# Predicted binding determinants on a MarR family regulator

A large aromatic side chain sits between a glutamate and a leucine in the target's sequence, with an aspartate one step further on. This phenylalanine is the most distinctive feature of the site: a greasy patch bordered by acids. It belongs to a MarR family winged helix-turn-helix transcriptional regulator, one of a family of DNA-binding proteins that control bacterial genes.

Target sequence: MEHTELEPSMIRELIDACWKTRRITDLMPSLPPGMRPRHISILDAISIIGAGGPVRIGAVGEFLDVSMPGVTRMVNELTRMGYVSKSVSSTDGRGVNVVLTAKGEKCRSTYTDEYWSRIGRSIGEGISAQDCASTVSTIRELFEAVSKDSDRRNE

Starting binder, 66 residues: MRFYFTSAHRVMERIFEAVLRDADEAARSGDPEETERLERIAERMRRAIRSGDYSAFRALVREYRR

A model of the two together, with the target as the first chain:
Amino acid sequence: MEHTELEPSMIRELIDACWKTRRITDLMPSLPPGMRPRHISILDAISIIGAGGPVRIGAVGEFLDVSMPGVTRMVNELTRMGYVSKSVSSTDGRGVNVVLTAKGEKCRSTYTDEYWSRIGRSIGEGISAQDCASTVSTIRELFEAVSKDSDRRNE
Amino acid sequence: MRFYFTSAHRVMERIFEAVLRDADEAARSGDPEETERLERIAERMRRAIRSGDYSAFRALVREYRR
Repeated sequence: MEHTELEPSMIRELIDACWKTRRITDLMPSLPPGMRPRHISILDAISIIGAGGPVRIGAVGEFLDVSMPGVTRMVNELTRMGYVSKSVSSTDGRGVNVVLTAKGEKCRSTYTDEYWSRIGRSIGEGISAQDCASTVSTIRELFEAVSKDSDRRNE
Repeated sequence: MRFYFTSAHRVMERIFEAVLRDADEAARSGDPEETERLERIAERMRRAIRSGDYSAFRALVREYRR
């Protein structure tokens, strides 16, 4: 196969396809009252970082690239709603650990694992694992190229 | 900040990068056994991220922490 440079129309098609992913977000299920998409991200991050155990709030902010005041506010909101439980770190008594409550884990699962599994079943064999991996790689390369160009323009 | 499809993916990538940094530090400290352990964990994390296998990734986080 001949190696060729991408035509501008091919890049435009990639961008148009990425635009559709924004619309997919709008089609996702409505969240429970008081919940915002970023709250789901927090629950998911706690689950991943903690691997079943408690997590320091600072780690959640670090891995989500969210300011300490921002992540603290959202964790407090989630605690008030009953999705997260807070405790003082026993190691030095200064850090605050968080863990998902049963309500939090159910909410996380409903809007992540269970939802993605339902979508995967709906797709069936319409998208191969290889096609998915290739598409993800392409989108990442596109993002990196645009980000590098943007960084140069910002000085 | 908004919810992203790949918010879990972003968290996993940042953890993977932290493991790579720890492996580099272990190598600089002259600890080849820890270097190999961390590199094996990182390779498995990379595969779990690529396949979207969150359960496998969480198990690797536990393994990384010992």

The phenylalanine is target F63, flanked by E62, L64 and D65. Beside it, target A45, I48 and I49 form a hydrophobic helical surface. Further off lie R108 and D113, the aromatics Y111, Y115 and W116, and a loop around M28 and P29.

In the starting design, helix 1 of the binder placed V11, R14 and I15 against F63. Helix 3 placed R58 and R65 near target S47 to A51, and the N-terminal loop lay near the target's aromatics. All structures and outcomes here were computed, not measured, so experiments might show different effects on binding. Each mutant was compared with the parent, the best design so far.

## 1. Mutant E13N, I15V

Both mutations lay in helix 1. Binder E13 had no steady target contact, while I15 packed on target I49 and F63. The double mutant scored above the parent and replaced it. V15 kept both contacts and N13 made none. Elsewhere, binder R58 exchanged its hydrogen bond to target S47 for a salt bridge with D113, and R65 gained a hydrogen bond to the backbone of P54. The smaller V15 evidently still covered the patch, but the gain could not be assigned to either mutation.

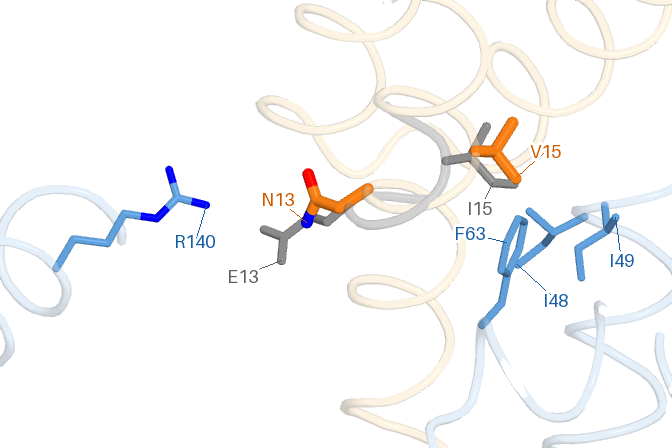
Close-up of I15V and E13N with target I48, I49, F63 and R140; the old side chain is gray, the new one orange and the target's residues blue. Only one of the repeated predictions is pictured each time, with dashes for its possible hydrogen bonds; some don't hold up in repeat predictions, and the text doesn't count them.

## 2. Mutant V11I

Binder V11, in the middle of the helix 1 interface, packed on target A45, I48, I49, F63 and L64. Its replacement by isoleucine scored below the parent, which was kept. I11 touched the same five residues, but V15 lost I49 and R58 lost its salt bridge with D113. The likely reason was size: the extra carbon probably crowded a surface that valine already filled.

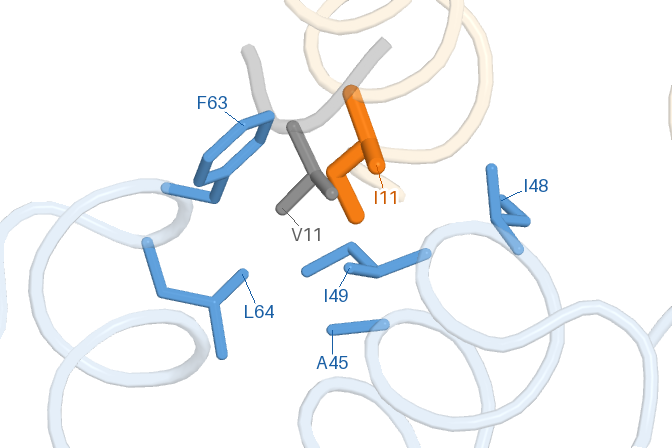
Close-up of V11I with target A45, I48, I49, F63 and L64.

## 3. Mutant F3N, R14Y

Binder F3, in the N-terminal loop, packed on target R38 and S41. R14, in helix 1, packed on F63, formed a salt bridge with D65 and hydrogen-bonded to the backbone of E62. The double mutant scored far below the parent, which stayed in place. The model no longer placed the binder reliably, so no new contacts could be read. Tyrosine carries no charge to pair with D65, and asparagine offers little greasy surface; either loss may have contributed.

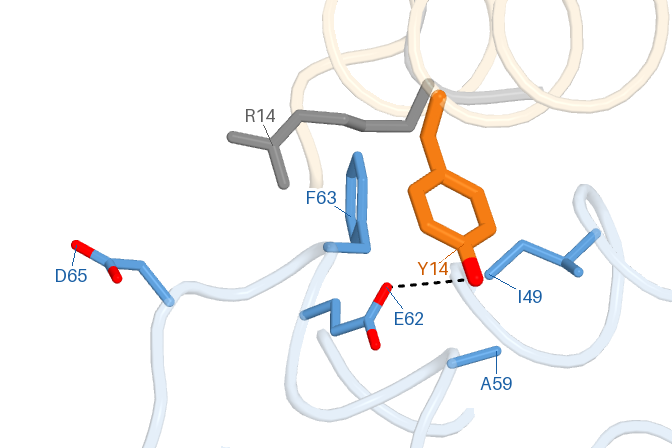
Close-up of R14Y with target I49, A59, E62, F63 and D65.

## 4. Mutant R58K

Binder R58, in helix 3, formed a salt bridge with target D113 but also lay close to R108, which has the same charge. The lysine mutant scored above the parent and took its place. K58 hydrogen-bonded to S47 and packed on I48 and A51, though it remained near R108. Binder R62 also regained a hydrogen bond to the backbone of A51. The new contacts with S47 and its neighbors probably outweighed the lost salt bridge.

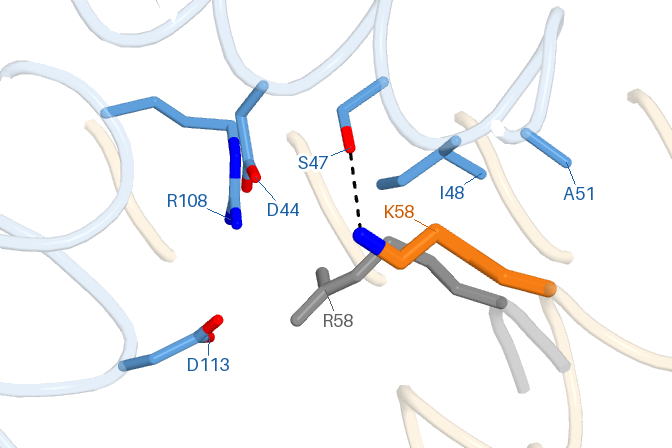
Close-up of R58K with target D44, S47, I48, A51, R108 and D113.

## 5. Mutant Y4G, T6F

In the N-terminal loop, binder Y4 packed on target M28, P37, I40 and Y111 and hydrogen-bonded to the backbone of Y111. T6 had no steady contact. Together, the mutations scored below the parent, which was retained. The backbone of G4 hydrogen-bonded to S41, F6 found no steady partner, and binder F3 lost T25. As a pair, the changes probably gave up more contact than they gained, but their separate effects remained unknown.

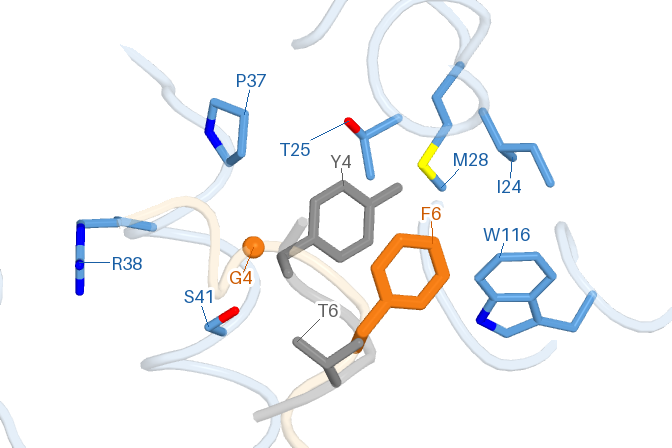
Close-up of Y4G and T6F with target I24, T25, M28, P37, R38, S41 and W116.

## 6. Mutant V11I, with K58 in the parent

The isoleucine mutation was tried again now that binder position 58 was lysine. V11 still packed on target A45, I48, I49, F63 and L64. Once more the mutant scored below the parent, and valine was kept. I11 held four of the contacts but lost F63, while V15 lost I49. Crowding by the larger side chain remained the likeliest explanation.

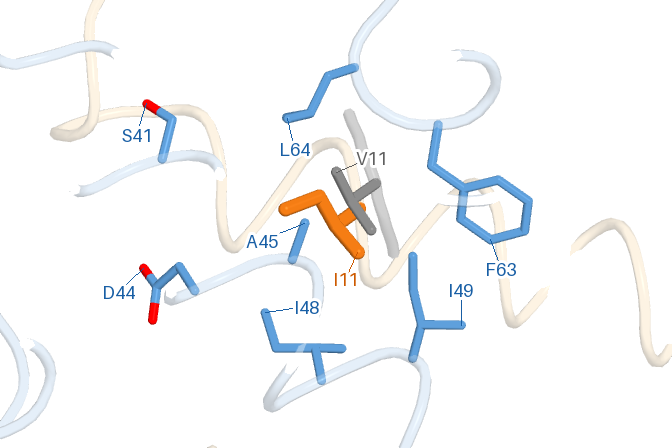
Close-up of V11I with target S41, D44, A45, I48, I49, F63 and L64.

## 7. Mutant R2N

Binder R2, near the start of the loop, had no steady target contact. Changing it to asparagine left the score level with the parent, which was kept. N2 made no steady contact either. Binder F3 gained P37 and K58 lost A51. The small effect was consistent with a side chain that was not engaged in this pose.

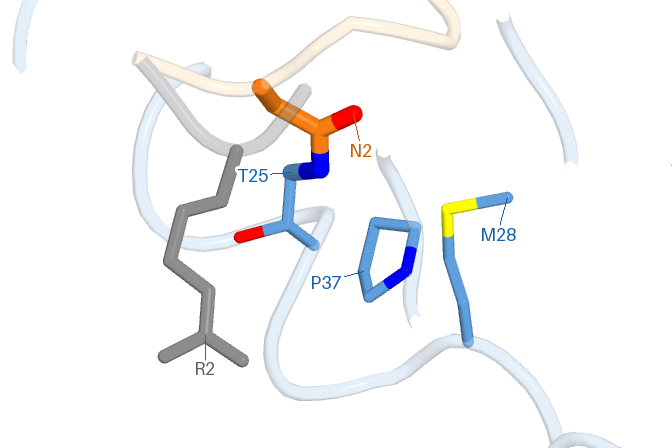
Close-up of R2N with target T25, M28 and P37.

## 8. Mutant R2N, F5P

Here the R2 mutation was joined by one at binder F5, a loop residue that packed on target M28 and W116. R2 itself still lacked a steady contact. The double mutant scored about the same as the parent and was not carried forward. P5 kept W116 but lost M28, N2 came only marginally near P37 and R38, and binder M1 gained P37. These small exchanges may have balanced out.

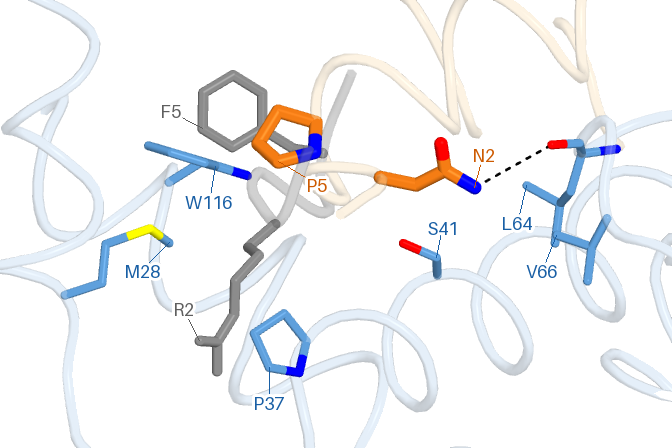
Close-up of F5P and R2N with target M28, P37, S41, L64, V66 and W116.

## 9. Mutant F3L, F5P

Binder F3 packed on target T25 and M28, and F5 on M28 and W116. With both mutated, the design scored above the parent and became the new one. The binder shifted on the target. L3 packed on P29, L31, I40, Y111 and Y115, and its backbone paired with that of P29. The backbone of M1 paired with that of L31, whereas P5 had no steady contact. Leucine, greasy but without a ring, probably suited this hydrophobic surface, although the contribution of P5 could not be separated.

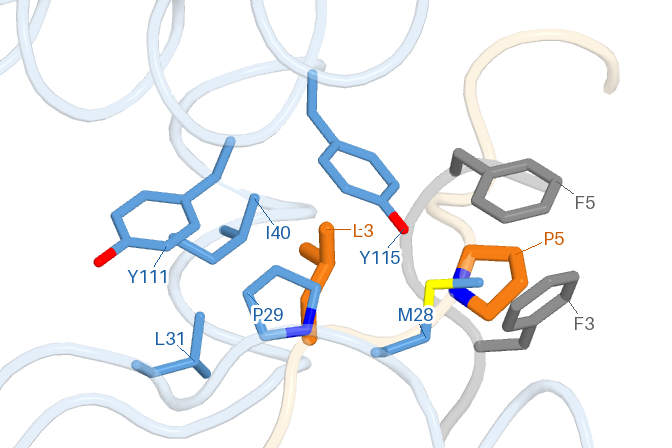
Close-up of F3L and F5P with target M28, P29, L31, I40, Y111 and Y115, the old binder laid onto the new pose.

## 10. Mutant A8Y, R10N

At the start of helix 1, binder A8 came only marginally near target D44 and I48, while R10 hydrogen-bonded to the backbone of L64. The double mutant scored far below the parent, which stayed. No reliable placement emerged, so the new side chains had no contacts to interpret. Tyrosine is much bulkier than alanine, and asparagine is shorter than arginine and uncharged; either change could have been harmful.

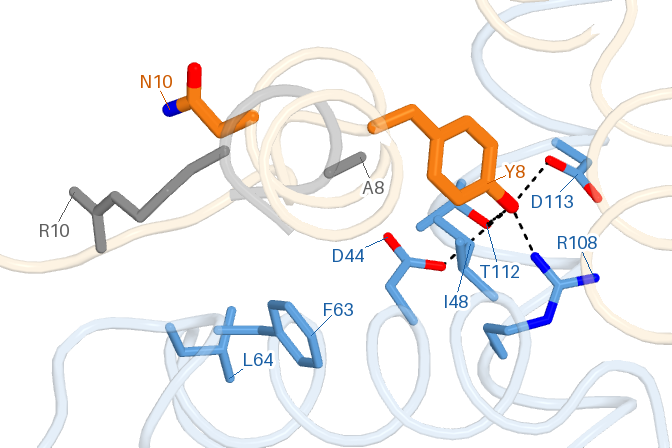
Close-up of A8Y and R10N with target D44, I48, F63, L64, R108, T112 and D113.

## 11. Mutant Y4F, R65A

Binder Y4 packed on target T25 and P37. R65, near the end of helix 3, packed on G50 and hydrogen-bonded to the backbone of G50 and P54. This pair scored far below the parent, which was unchanged. Again the binder could not be placed with confidence. Alanine cannot make the side-chain hydrogen bonds of R65, a plausible cause, but the role of Y4F was not isolated.

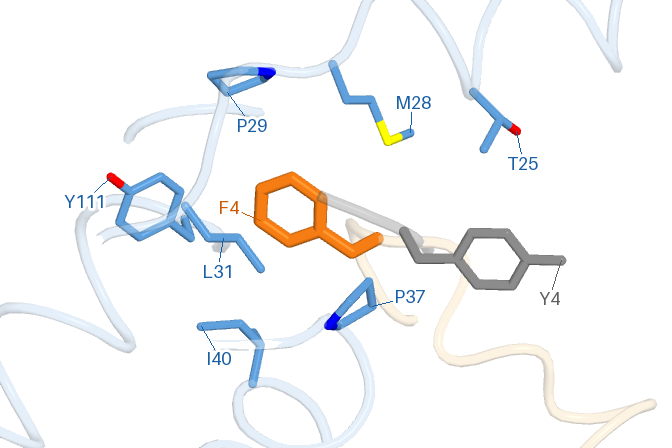
Close-up of Y4F with target T25, M28, P29, L31, P37, I40 and Y111.

## 12. Mutant V11I, R65Q

Binder V11 packed on target A45, I48, I49, F63 and L64, and R65 held the backbone of G50 and P54. The combined mutant scored far below the parent, so neither mutation was kept. I11 gained D44 but lost F63, and Q65 hydrogen-bonded only to the backbone of I49. In the loop, binder R2 lost M28 and P29. The larger I11 and the shorter, uncharged Q65 may both have weakened the predicted fit.

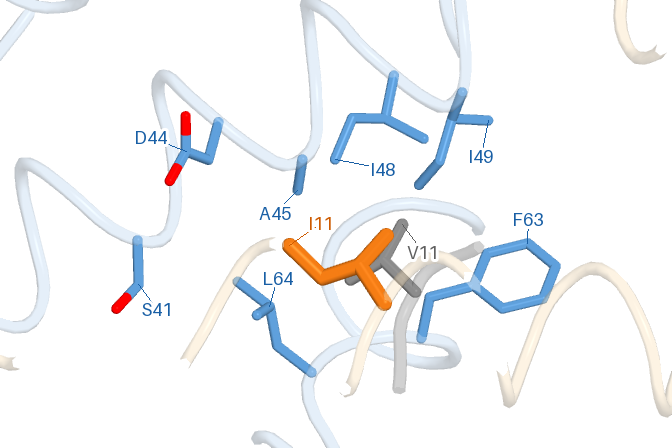
Close-up of V11I with target S41, D44, A45, I48, I49, F63 and L64.

## 13. Mutant Y4G

Glycine was now tested alone at binder position 4, where Y4 packed on target T25 and P37. The mutant scored above the parent and replaced it. G4 came only marginally near P37, and binder T6 lost I40, S41 and its hydrogen bond to D44. Since contacts were lost overall, they did not explain the improvement.

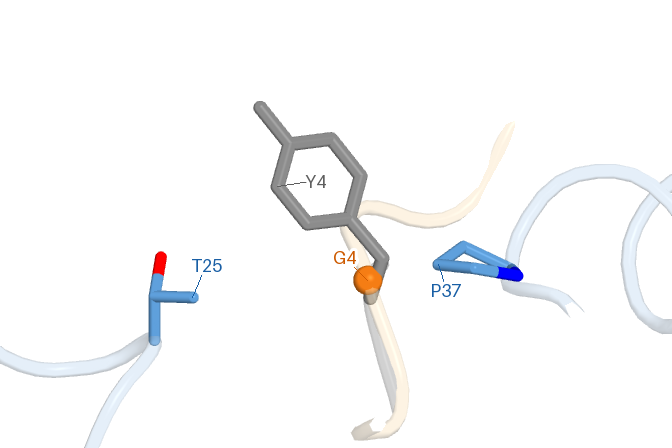
Close-up of Y4G with target T25 and P37.

## 14. Mutant E39L

Binder E39, in helix 2, had no steady target contact. Its change to leucine scored about the same as the parent, which was kept. L39 touched nothing on the target either, which fits a position away from the interface.

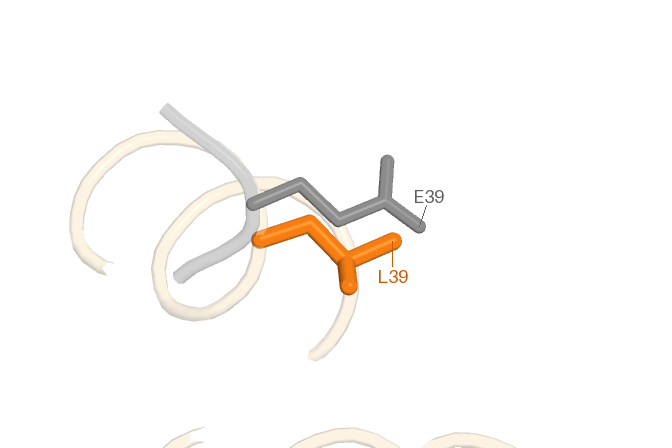
Close-up of E39L, with no target residue close enough to be drawn.

## 15. Mutant R2N, A18K

In this parent, binder R2 packed on target D26, M28 and P29 and hydrogen-bonded to the backbone of M28. A18, in helix 1, had no steady contact. The double mutant scored far below the parent, which remained. N2 lost every R2 contact, K18 only grazed F63, and the backbone pairings of M1 with L31 and L3 with P29 disappeared. The shorter, uncharged N2 probably could not replace arginine beside D26, though K18 may also have contributed.

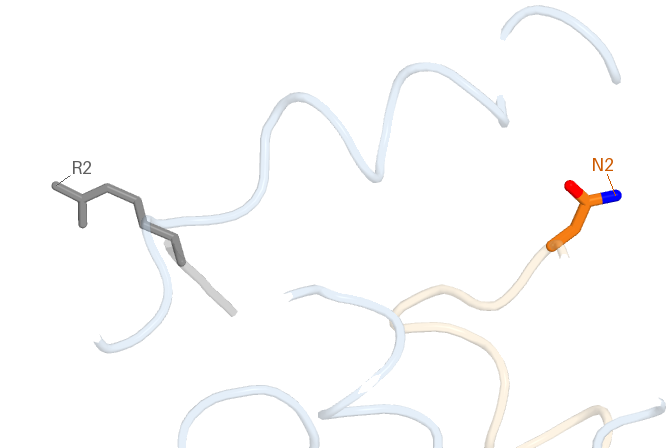
Close-up of R2N, the old binder laid onto the new pose, with no target residue close enough to be drawn.

## 16. Mutant T6F

Binder T6 came only marginally near target D44. Phenylalanine in its place, this time alone, scored far below the parent, and threonine was kept. F6 packed on T25, M28, Y115 and W116, but the binder shifted: R2 lost M28 and M1 lost its backbone pairing with L31. The bulky ring probably gained its contacts at the expense of the loop's existing ones.

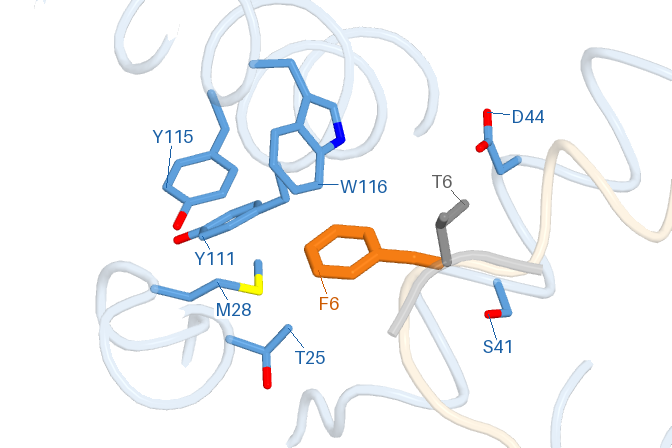
Close-up of T6F with target T25, M28, S41, D44, Y111, Y115 and W116.

## 17. Mutant R2N, E43A

Binder R2 again packed on target D26, M28 and P29 and held the backbone of M28; E43, in helix 2, had no steady contact. Together the mutations scored far below the parent, which was retained. N2 only brushed S41, A43 touched nothing, and M1 lost L31, R36 and P37. Loss of the long, charged R2 was the likelier cause, but E43A was not tested separately.

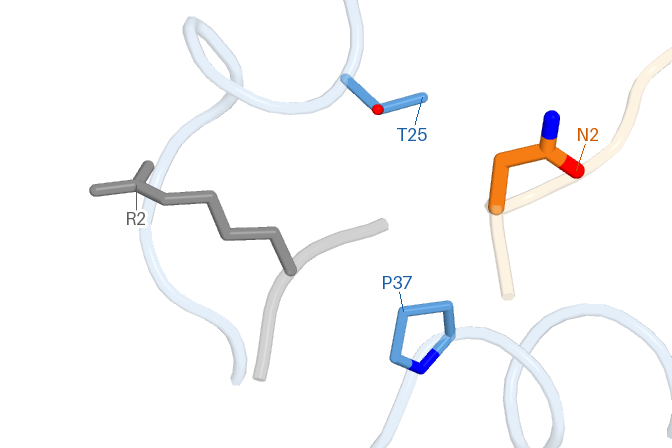
Close-up of R2N with target T25 and P37, the old binder laid onto the new pose.

## 18. Mutant V11I, with the remodeled loop

Isoleucine was tested alone once more, against a parent carrying L3, G4 and P5. V11 packed on target A45, I48, I49, F63 and L64. The mutant scored far below the parent, so valine stayed. I11 lost F63, and binder K58 lost its packing on S47. The extra bulk again appeared poorly tolerated.

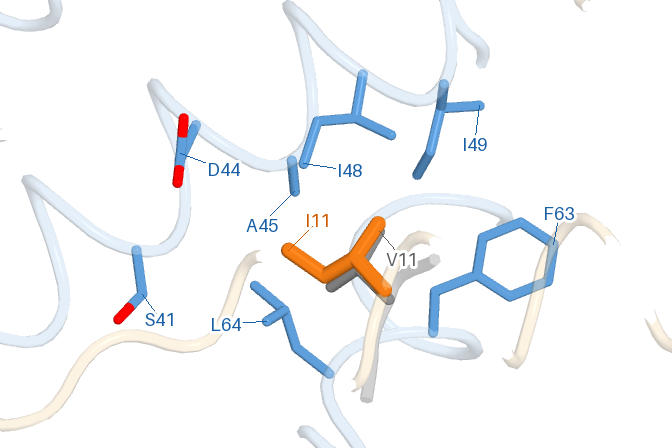
Close-up of V11I with target S41, D44, A45, I48, I49, F63 and L64.

## The best design and what this target wants

The best design was the Y4G mutant, which also carried E13N, I15V, R58K, F3L and F5P. It scored far above the starting design, and its interface was predicted with confidence.

Final binder: MRLGPTSAHRVMNRVFEAVLRDADEAARSGDPEETERLERIAERMRRAIRSGDYSAFKALVREYRR

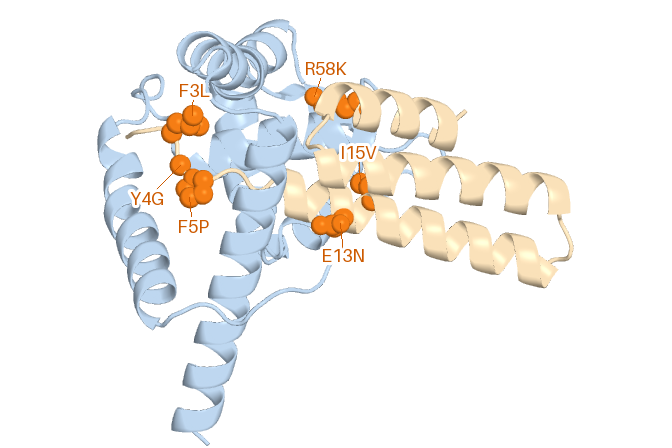
The whole final complex, with the target pale blue, the binder pale orange and the side chains that differ from the start shown as orange spheres.

The predictions favored a compact, greasy helix 1 against target A45, I48, I49 and F63. Valine was preferred at binder position 11: isoleucine fell below the parent in every test, three times alone. Valine also served at position 15, though it arrived with E13N.

Around this core, the predictions favored long, positively charged side chains that reach acids or backbone. In the final model, binder R14 and R10 formed salt bridges with target D65, and R65 hydrogen-bonded to the backbone of P54. Replacements at all three scored far lower, but always alongside another mutation. At position 58, lysine beside S47 was preferred to arginine, a result that stood on its own.

The N-terminal loop seemed to want a greasy leucine at position 3, against target P29, I40, Y111 and Y115, although L3 came with P5. Glycine was favored at position 4 once that loop was in place. Arginine at position 2 appeared to matter only after it had settled near D26 and M28; the later evidence came from double mutants.

The predictions advised against phenylalanine at position 6 and, less certainly, tyrosine at position 8. Position 39, away from the target, tolerated change and offered little to gain.